# Side-chain swaps in a minibinder against ZapA

The target was cell division protein ZapA from Oscillospiraceae.

Target sequence: MANKLQVKICGQEYTLVSDDSREYMLEMADYVDRKMVAVKNQNNRLSTSMAAILVALNVADDMKHAEAKAKEALNSQAAEIALLKKKLDESAKKLAELQTNLSGTAGAPRQQPRQGSKK

Starting binder sequence: MDDDDDERERLKRILALLAGILQSEYNDFKRRSGDDDDDDDREREFQAAFVVILALMASVTGPDDVRDAFSRFITIESS

Here is the predicted structure of the unmutated complex.
Amino acid sequence: MANKLQVKICGQEYTLVSDDSREYMLEMADYVDRKMVAVKNQNNRLSTSMAAILVALNVADDMKHAEAKAKEALNSQAAEIALLKKKLDESAKKLAELQTNLSGTAGAPRQQPRQGSKK
Amino acid sequence: MDDDDDERERLKRILALLAGILQSEYNDFKRRSGDDDDDDDREREFQAAFVVILALMASVTGPDDVRDAFSRFITIESS
């Protein structure tokens, strides 16, 4: 049930065997080939094993940077949600004040709790 | 986190392909060297490369899944 695909990476042919689609396997092989060629172009004395290590480290580093950006975007969205929740809470307090004023009729303004605040 | 799972799967497949390339290169090295050379340094270089890639795979998947990740993704045949 596995797909076989012959690819060329750094000038050498490999037969890949995987359950993935042929298109996805070609994408992965092309990506790895481009990365390995790039590191070998920067230092043409690298063995294939050393090039593979450098590619693996570079790809892991790229993933960490992408994760950091995604985390910052999530934190920004969380901050907006927190602001909206605060506005909703303030609206709920104003409604409760109106209800208390209607019930009480006694008119004295209530002090707001200092801790019912911005969080 | 859901989209991050797709990127982790992509990284796992990239690491498996790199490990396969290393395995192919190691098999060729053993075939050519005939076993009794000053090749201990090359042998250790291959071992170090495998350790690095296994460590990166474990960091992505967790140690329990490393064997499954390599066994499912890629087998390489070199001609």

No experiments stand behind the structures or binding outcomes described here; all are computed predictions.

## 1. Binder position 14

In silico, swapping I to L at position 14 lowered affinity relative to the starting design, which remained the baseline. In the binder's first helix, I14 had rested against target M28, Y31 and V59. The variant could not be placed reliably on the target. Since both side chains are hydrophobic and equal in size, the result suggested that shape mattered here.

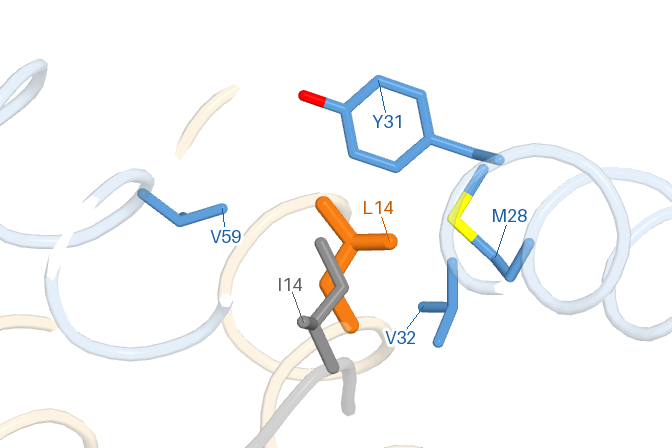
I to L at position 14 beside target M28, Y31, V32 and V59, with the old side chain gray, the new one orange and target residues blue. In every panel, a dashed line is a polar contact in that particular model; a bond that most other predictions lack is treated as absent in the text.

## 2. Binder positions 11, 14 and 73

The binder carrying L to I at position 11, I to Q at position 14 and F to A at position 73 showed a predicted loss of affinity against the baseline. Binder L11 had contacted target V59 and M63, and binder F73 had made a backbone hydrogen bond to target S18. No dependable complex emerged. Polar glutamine may have suited the hydrophobic surroundings of position 14 poorly, but no swap was isolated, and none was kept.

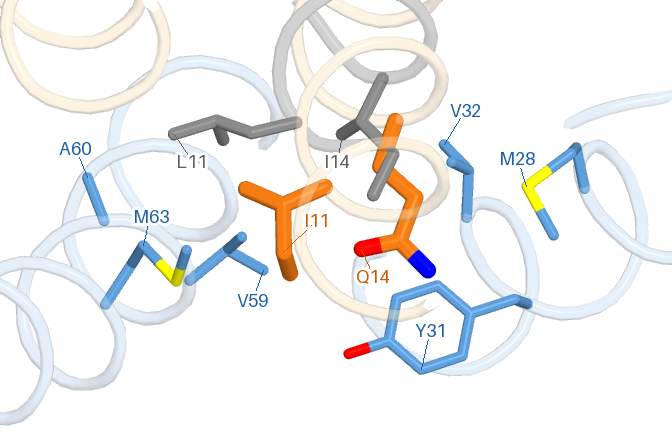
I to Q at position 14 and L to I at position 11, with target M28, Y31, V32, V59, A60 and M63.

## 3. Binder positions 76 and 77

With I to L at position 76 and E to R at position 77, the binder formed a weaker modelled interaction than the baseline, which was retained. In the binder's tail, I76 had lain against target strand residues Y14 and L16, while binder E77 paired backbones with target T15. The variant's placement was uncertain, leaving altered shape and reversed charge both possible causes.

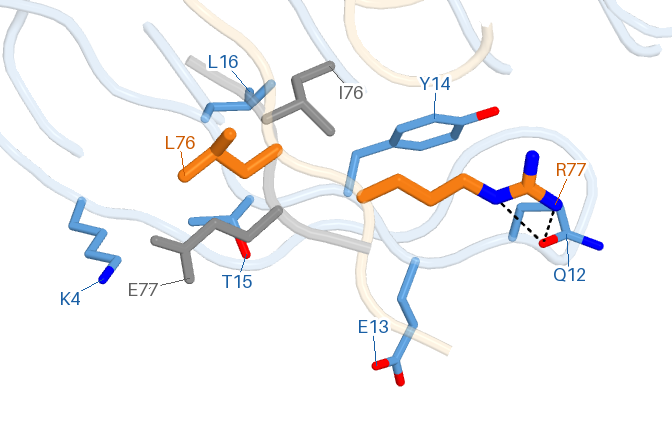
I to L at position 76 and E to R at position 77, with target K4 and Q12 through L16.

## 4. Binder positions 11 and 78

Introducing L to E at position 11 and S to Y at position 78 produced a decline in predicted binding, and both were dropped. Binder S78 had lacked a stable partner, whereas L11 had covered target V59 and M63. Burying a carboxylate on that nonpolar patch was a plausible cost, although there was no trustworthy bound structure to confirm it.

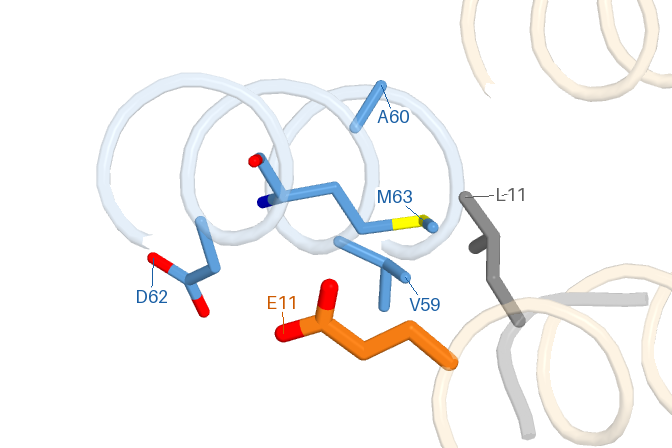
L to E at position 11, with target V59, A60, D62 and M63.

## 5. Binder positions 42 and 79

When R to Y at position 42 and S to D at position 79 were applied, binding was predicted to stay about the same, and the baseline stood. Binder R42 had only grazed target S47, and neither Y42 nor either residue at position 79 held a steady contact, consistent with peripheral roles. Elsewhere, binder L18 and E77 gained contacts with target M36 and V17, respectively, while binder F46 lost target S49.

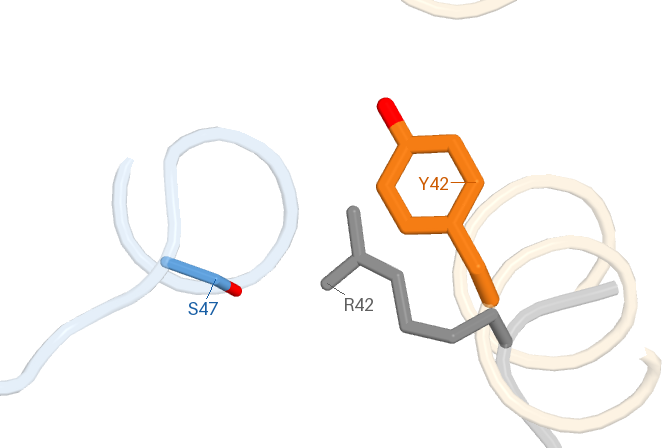
R to Y at position 42, with target S47.

## 6. Binder position 75

Swapping T to R at position 75 improved computed affinity, and the variant became the baseline. Binder R75 kept the backbone hydrogen bond to target V17 and also packed against that valine, probably through the long aliphatic part of arginine. Binder I74 and E77 gained contacts with target S18 and V17, respectively, suggesting a closer fit of the tail along the strand.

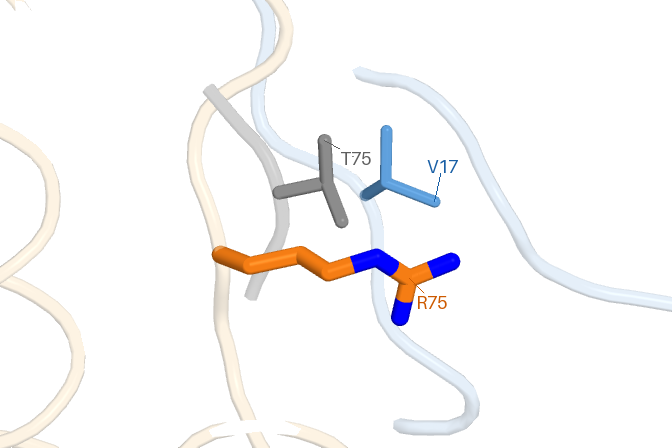
T to R at position 75, with target V17.

## 7. Binder positions 8, 56 and 74

Compared with the baseline, the binder carrying R to K at position 8, L to S at position 56 and I to V at position 74 showed a large predicted loss of affinity and was discarded. Binder R8 had formed a salt bridge with target E67, binder L56 had contacted target A56 and A60, and binder I74 had met target L16, S18 and M28. No reliable arrangement was found for the variant. Shrinking two hydrophobic side chains, and making one polar, may have removed needed packing.

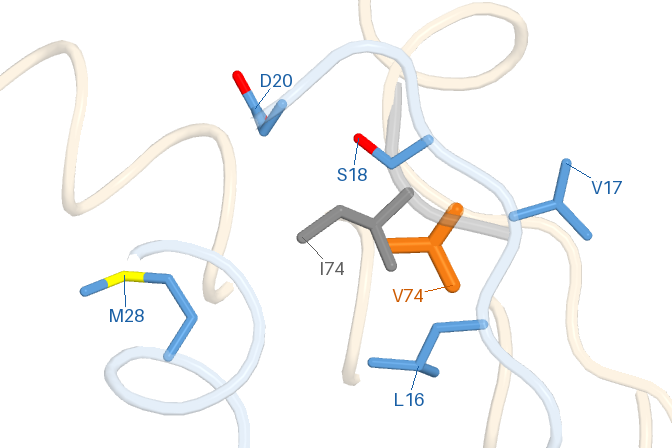
I to V at position 74, with target L16, V17, S18, D20 and M28.

## 8. Binder position 7

Carrying E to R at position 7, the binder formed a stronger predicted interaction and became the baseline. Binder E7 had made no lasting contact, whereas R7 lay against target M63 and A66. The longer side chain apparently extended the interface along this target helix. The gain came even though binder D4 now sat near the like charge of target E67.

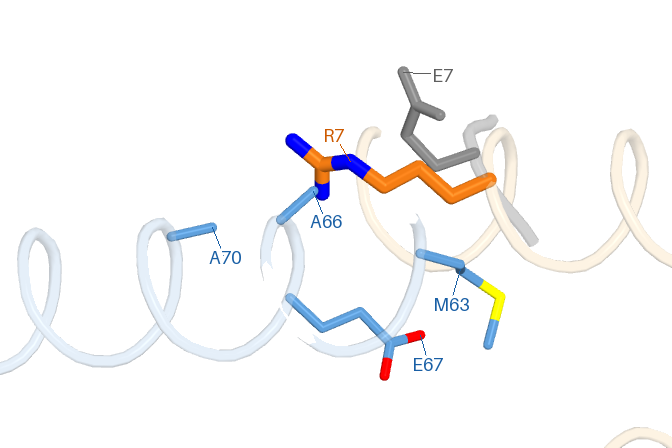
E to R at position 7, with target M63, A66, E67 and A70.

## 9. Binder positions 12 and 24

Introducing K to A at position 12 and S to R at position 24 improved modelled binding, and both entered the baseline. Position 12 had no steady target contact before or after. Binder R24 preserved the serine's contact with target Y14 and added a hydrogen bond to the backbone of target E13, making it the likelier contributor, though it was not tested alone. Binder L17 also exchanged target I9 and A29 for M28.

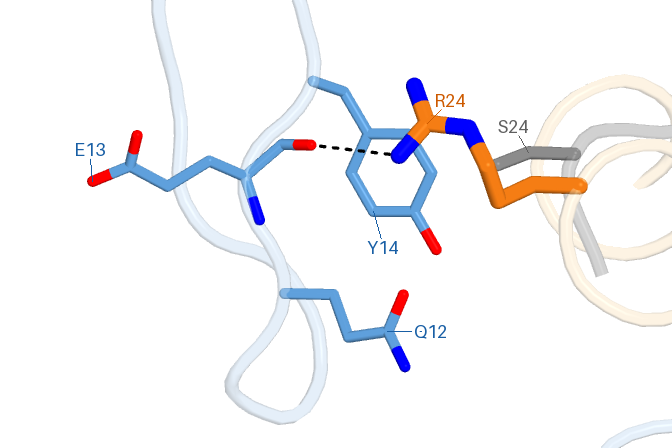
S to R at position 24, with target Q12, E13 and Y14.

## 10. Binder position 8

Swapping R to K at position 8 was predicted to make the binder neither appreciably tighter nor looser, and the baseline kept R8. The arginine's salt bridge with target E67 gave way to a glancing contact between lysine and target M63. That bridge therefore seemed to contribute little, which pointed to the other two swaps as the likelier source of the loss in step 7.

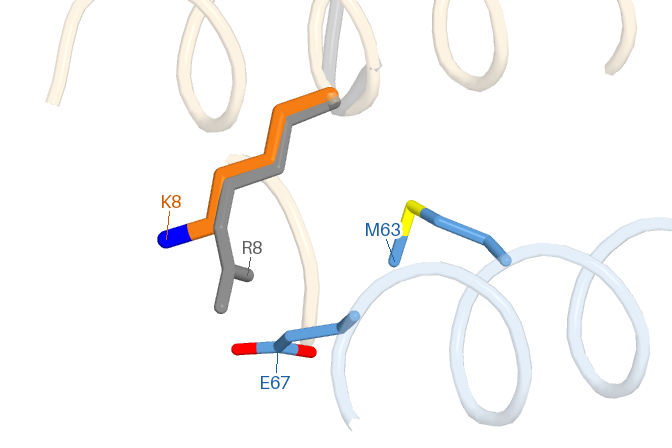
R to K at position 8, with target M63 and E67.

## 11. Binder position 14

In silico, the variant with I to L at position 14 declined in affinity relative to the updated baseline and was not kept. Binder I14 had contacted target Y31, V32 and V59; L14 retained Y31 and reached M28 but left the two valines. Several contacts shifted elsewhere. Moving the side-chain branch outward by one carbon appeared to change how the helix sat on the target.

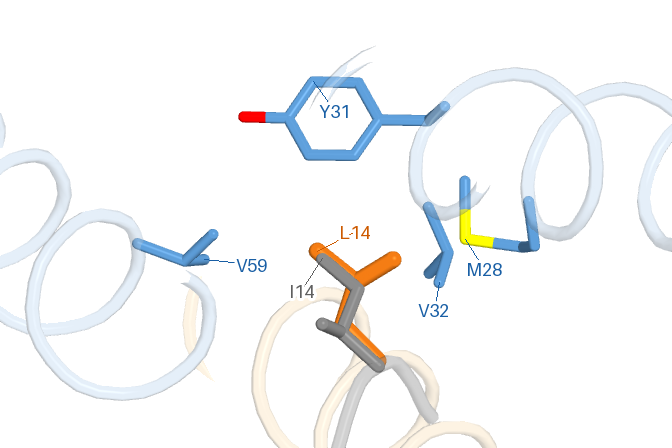
I to L at position 14, with target M28, Y31, V32 and V59.

## 12. Binder positions 45 and 77

The binder carrying E to H at position 45 and E to L at position 77 showed a large loss of computed affinity, leaving the baseline unchanged. In the binder's second helix, E45 had hydrogen-bonded to target S47 and S49 and touched M50; H45 held none of these contacts. Binder L77 kept the backbone bond to target T15 and the packing on T15 and V17, but met target K4 without a salt bridge. Either lost carboxylate could have accounted for the decline.

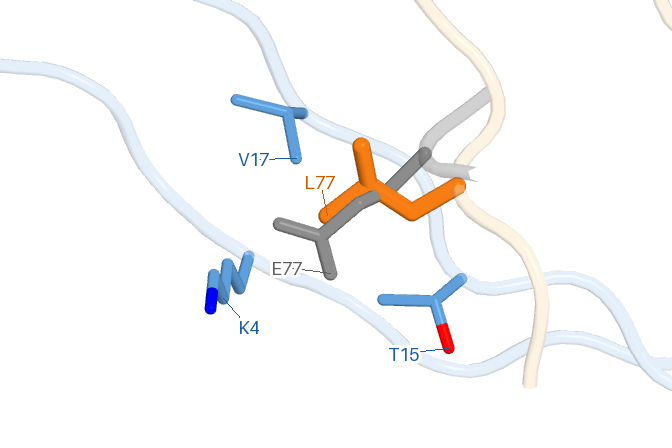
E to L at position 77, with target K4, T15 and V17.

## 13. Binder position 13

With R to K at position 13, the binder formed a weaker predicted interaction than the baseline, so R13 stayed. Lysine preserved the salt bridge with target D20 and the contact with target Y24, but not that with target M28. Binder I14 and L17 also lost target V32 and M28, respectively. Charge alone seemed insufficient, with arginine's reach and flat guanidinium group probably aiding packing.

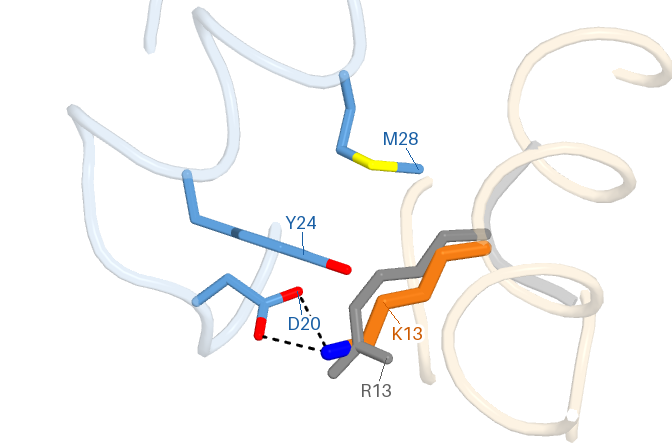
R to K at position 13, with target D20, Y24 and M28.

## 14. Binder positions 4, 48 and 60

Introducing D to S at position 4, A to L at position 48 and V to I at position 60 improved predicted binding, and all three joined the baseline. Binder S4 replaced a like-charge encounter with a hydrogen bond to target E67. Binder L48 packed against target I53, which alanine had scarcely reached, and binder I60 brushed target M63, where valine had no steady contact. Relieved repulsion and added hydrophobic packing were both plausible causes, but could not be separated.

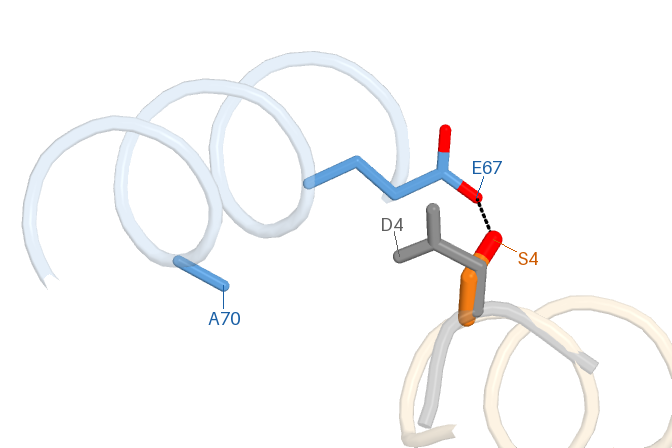
D to S at position 4, with target E67 and A70.

## 15. Binder position 14

When I to L at position 14 was applied to this baseline, binding was predicted to weaken, and the swap was dropped. Binder I14 had contacted target Y31 and V32, whereas L14 met M28, Y31 and V59. Among losses elsewhere was the hydrogen bond from binder E25 to target Q12. Leucine's new neighbours apparently did not compensate for the altered fit.

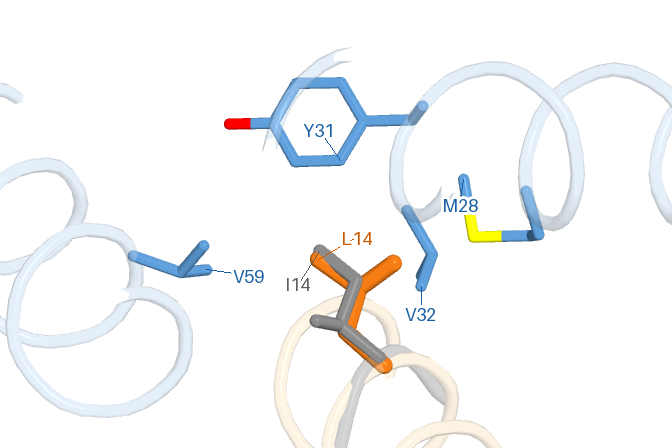
I to L at position 14, with target M28, Y31, V32 and V59.

## 16. Binder positions 8 and 14

Combining R to K at position 8 with I to L at position 14 gave a binder predicted to be looser than the baseline, and neither was retained. Binder R8 had rested on target M63, which K8 only skimmed. Binder L14 again traded target V32 for M28 and V59. Given the single swaps in steps 10 and 15, leucine was the more probable cause.

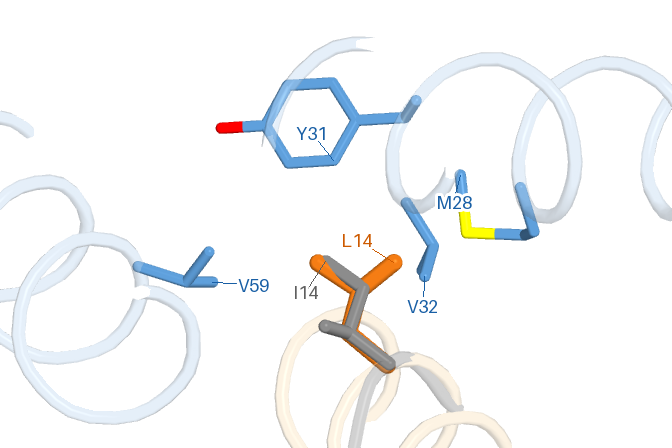
I to L at position 14, with target M28, Y31, V32 and V59.

## 17. Binder positions 14 and 46

With I to L at position 14 and F to L at position 46, computed affinity fell far below the baseline, and both were discarded. Binder L14 exchanged target V32 for M28, while binder L46 touched target S49 as phenylalanine had. Binder R8, L15 and L18 lost target M63, A56 and M36, respectively. The steeper fall than in step 15 suggested a role for the aromatic ring, which its own contacts did not explain.

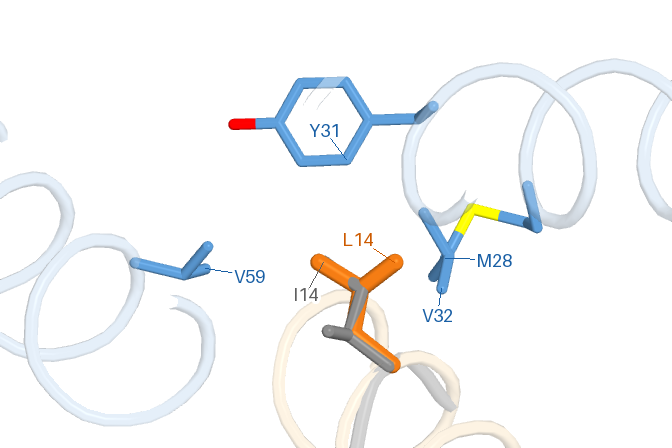
I to L at position 14, with target M28, Y31, V32 and V59.

## Final design and target preferences

The best design was the baseline set in step 14, which had a confidently modelled interface and was predicted to bind far better than the start. It carried D to S at position 4, E to R at position 7, K to A at position 12, S to R at position 24, A to L at position 48, V to I at position 60 and T to R at position 75.

Final binder sequence: MDDSDDRRERLARILALLAGILQREYNDFKRRSGDDDDDDDREREFQLAFVVILALMASITGPDDVRDAFSRFIRIESS

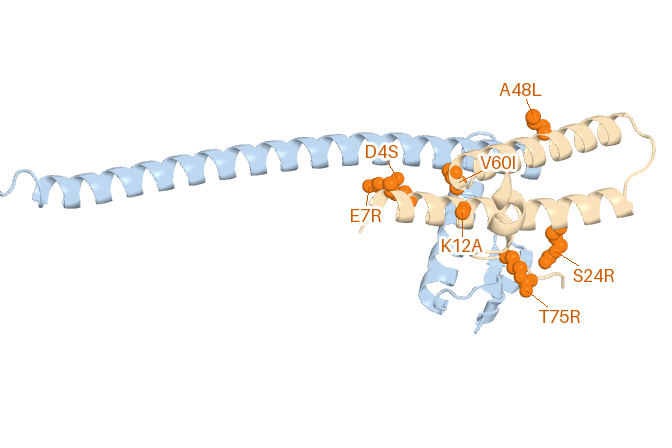
The final complex, with the target pale blue, the binder pale orange and side chains that differ from the start as orange spheres.

The predictions favored a hydrophobic face on the binder's first helix, made of L11, I14, L15, L17, L18, I21 and L22, supported by F46, L48, A49, V52 and L56 on the second. Many of these were never varied, so the clearest evidence was for β-branched isoleucine at position 14. The binder's tail paired backbones with target T15 and V17, with I74 and I76 supplying nonpolar packing.

Around this core, the predictions favored arginines able to lie along the target at binder positions 7, 13 and 75, and probably 24. Grouped swaps also supported glutamate at 45 for target S47 and S49, glutamate at 77 for target K4, and a neutral hydrogen-bonding residue at 4 beside target E67. Binder positions 8, 42 and 79 tolerated the swaps tried. The predictions argued against leucine at 14 and lysine at 13 and, less directly, against polar or smaller side chains in the hydrophobic core.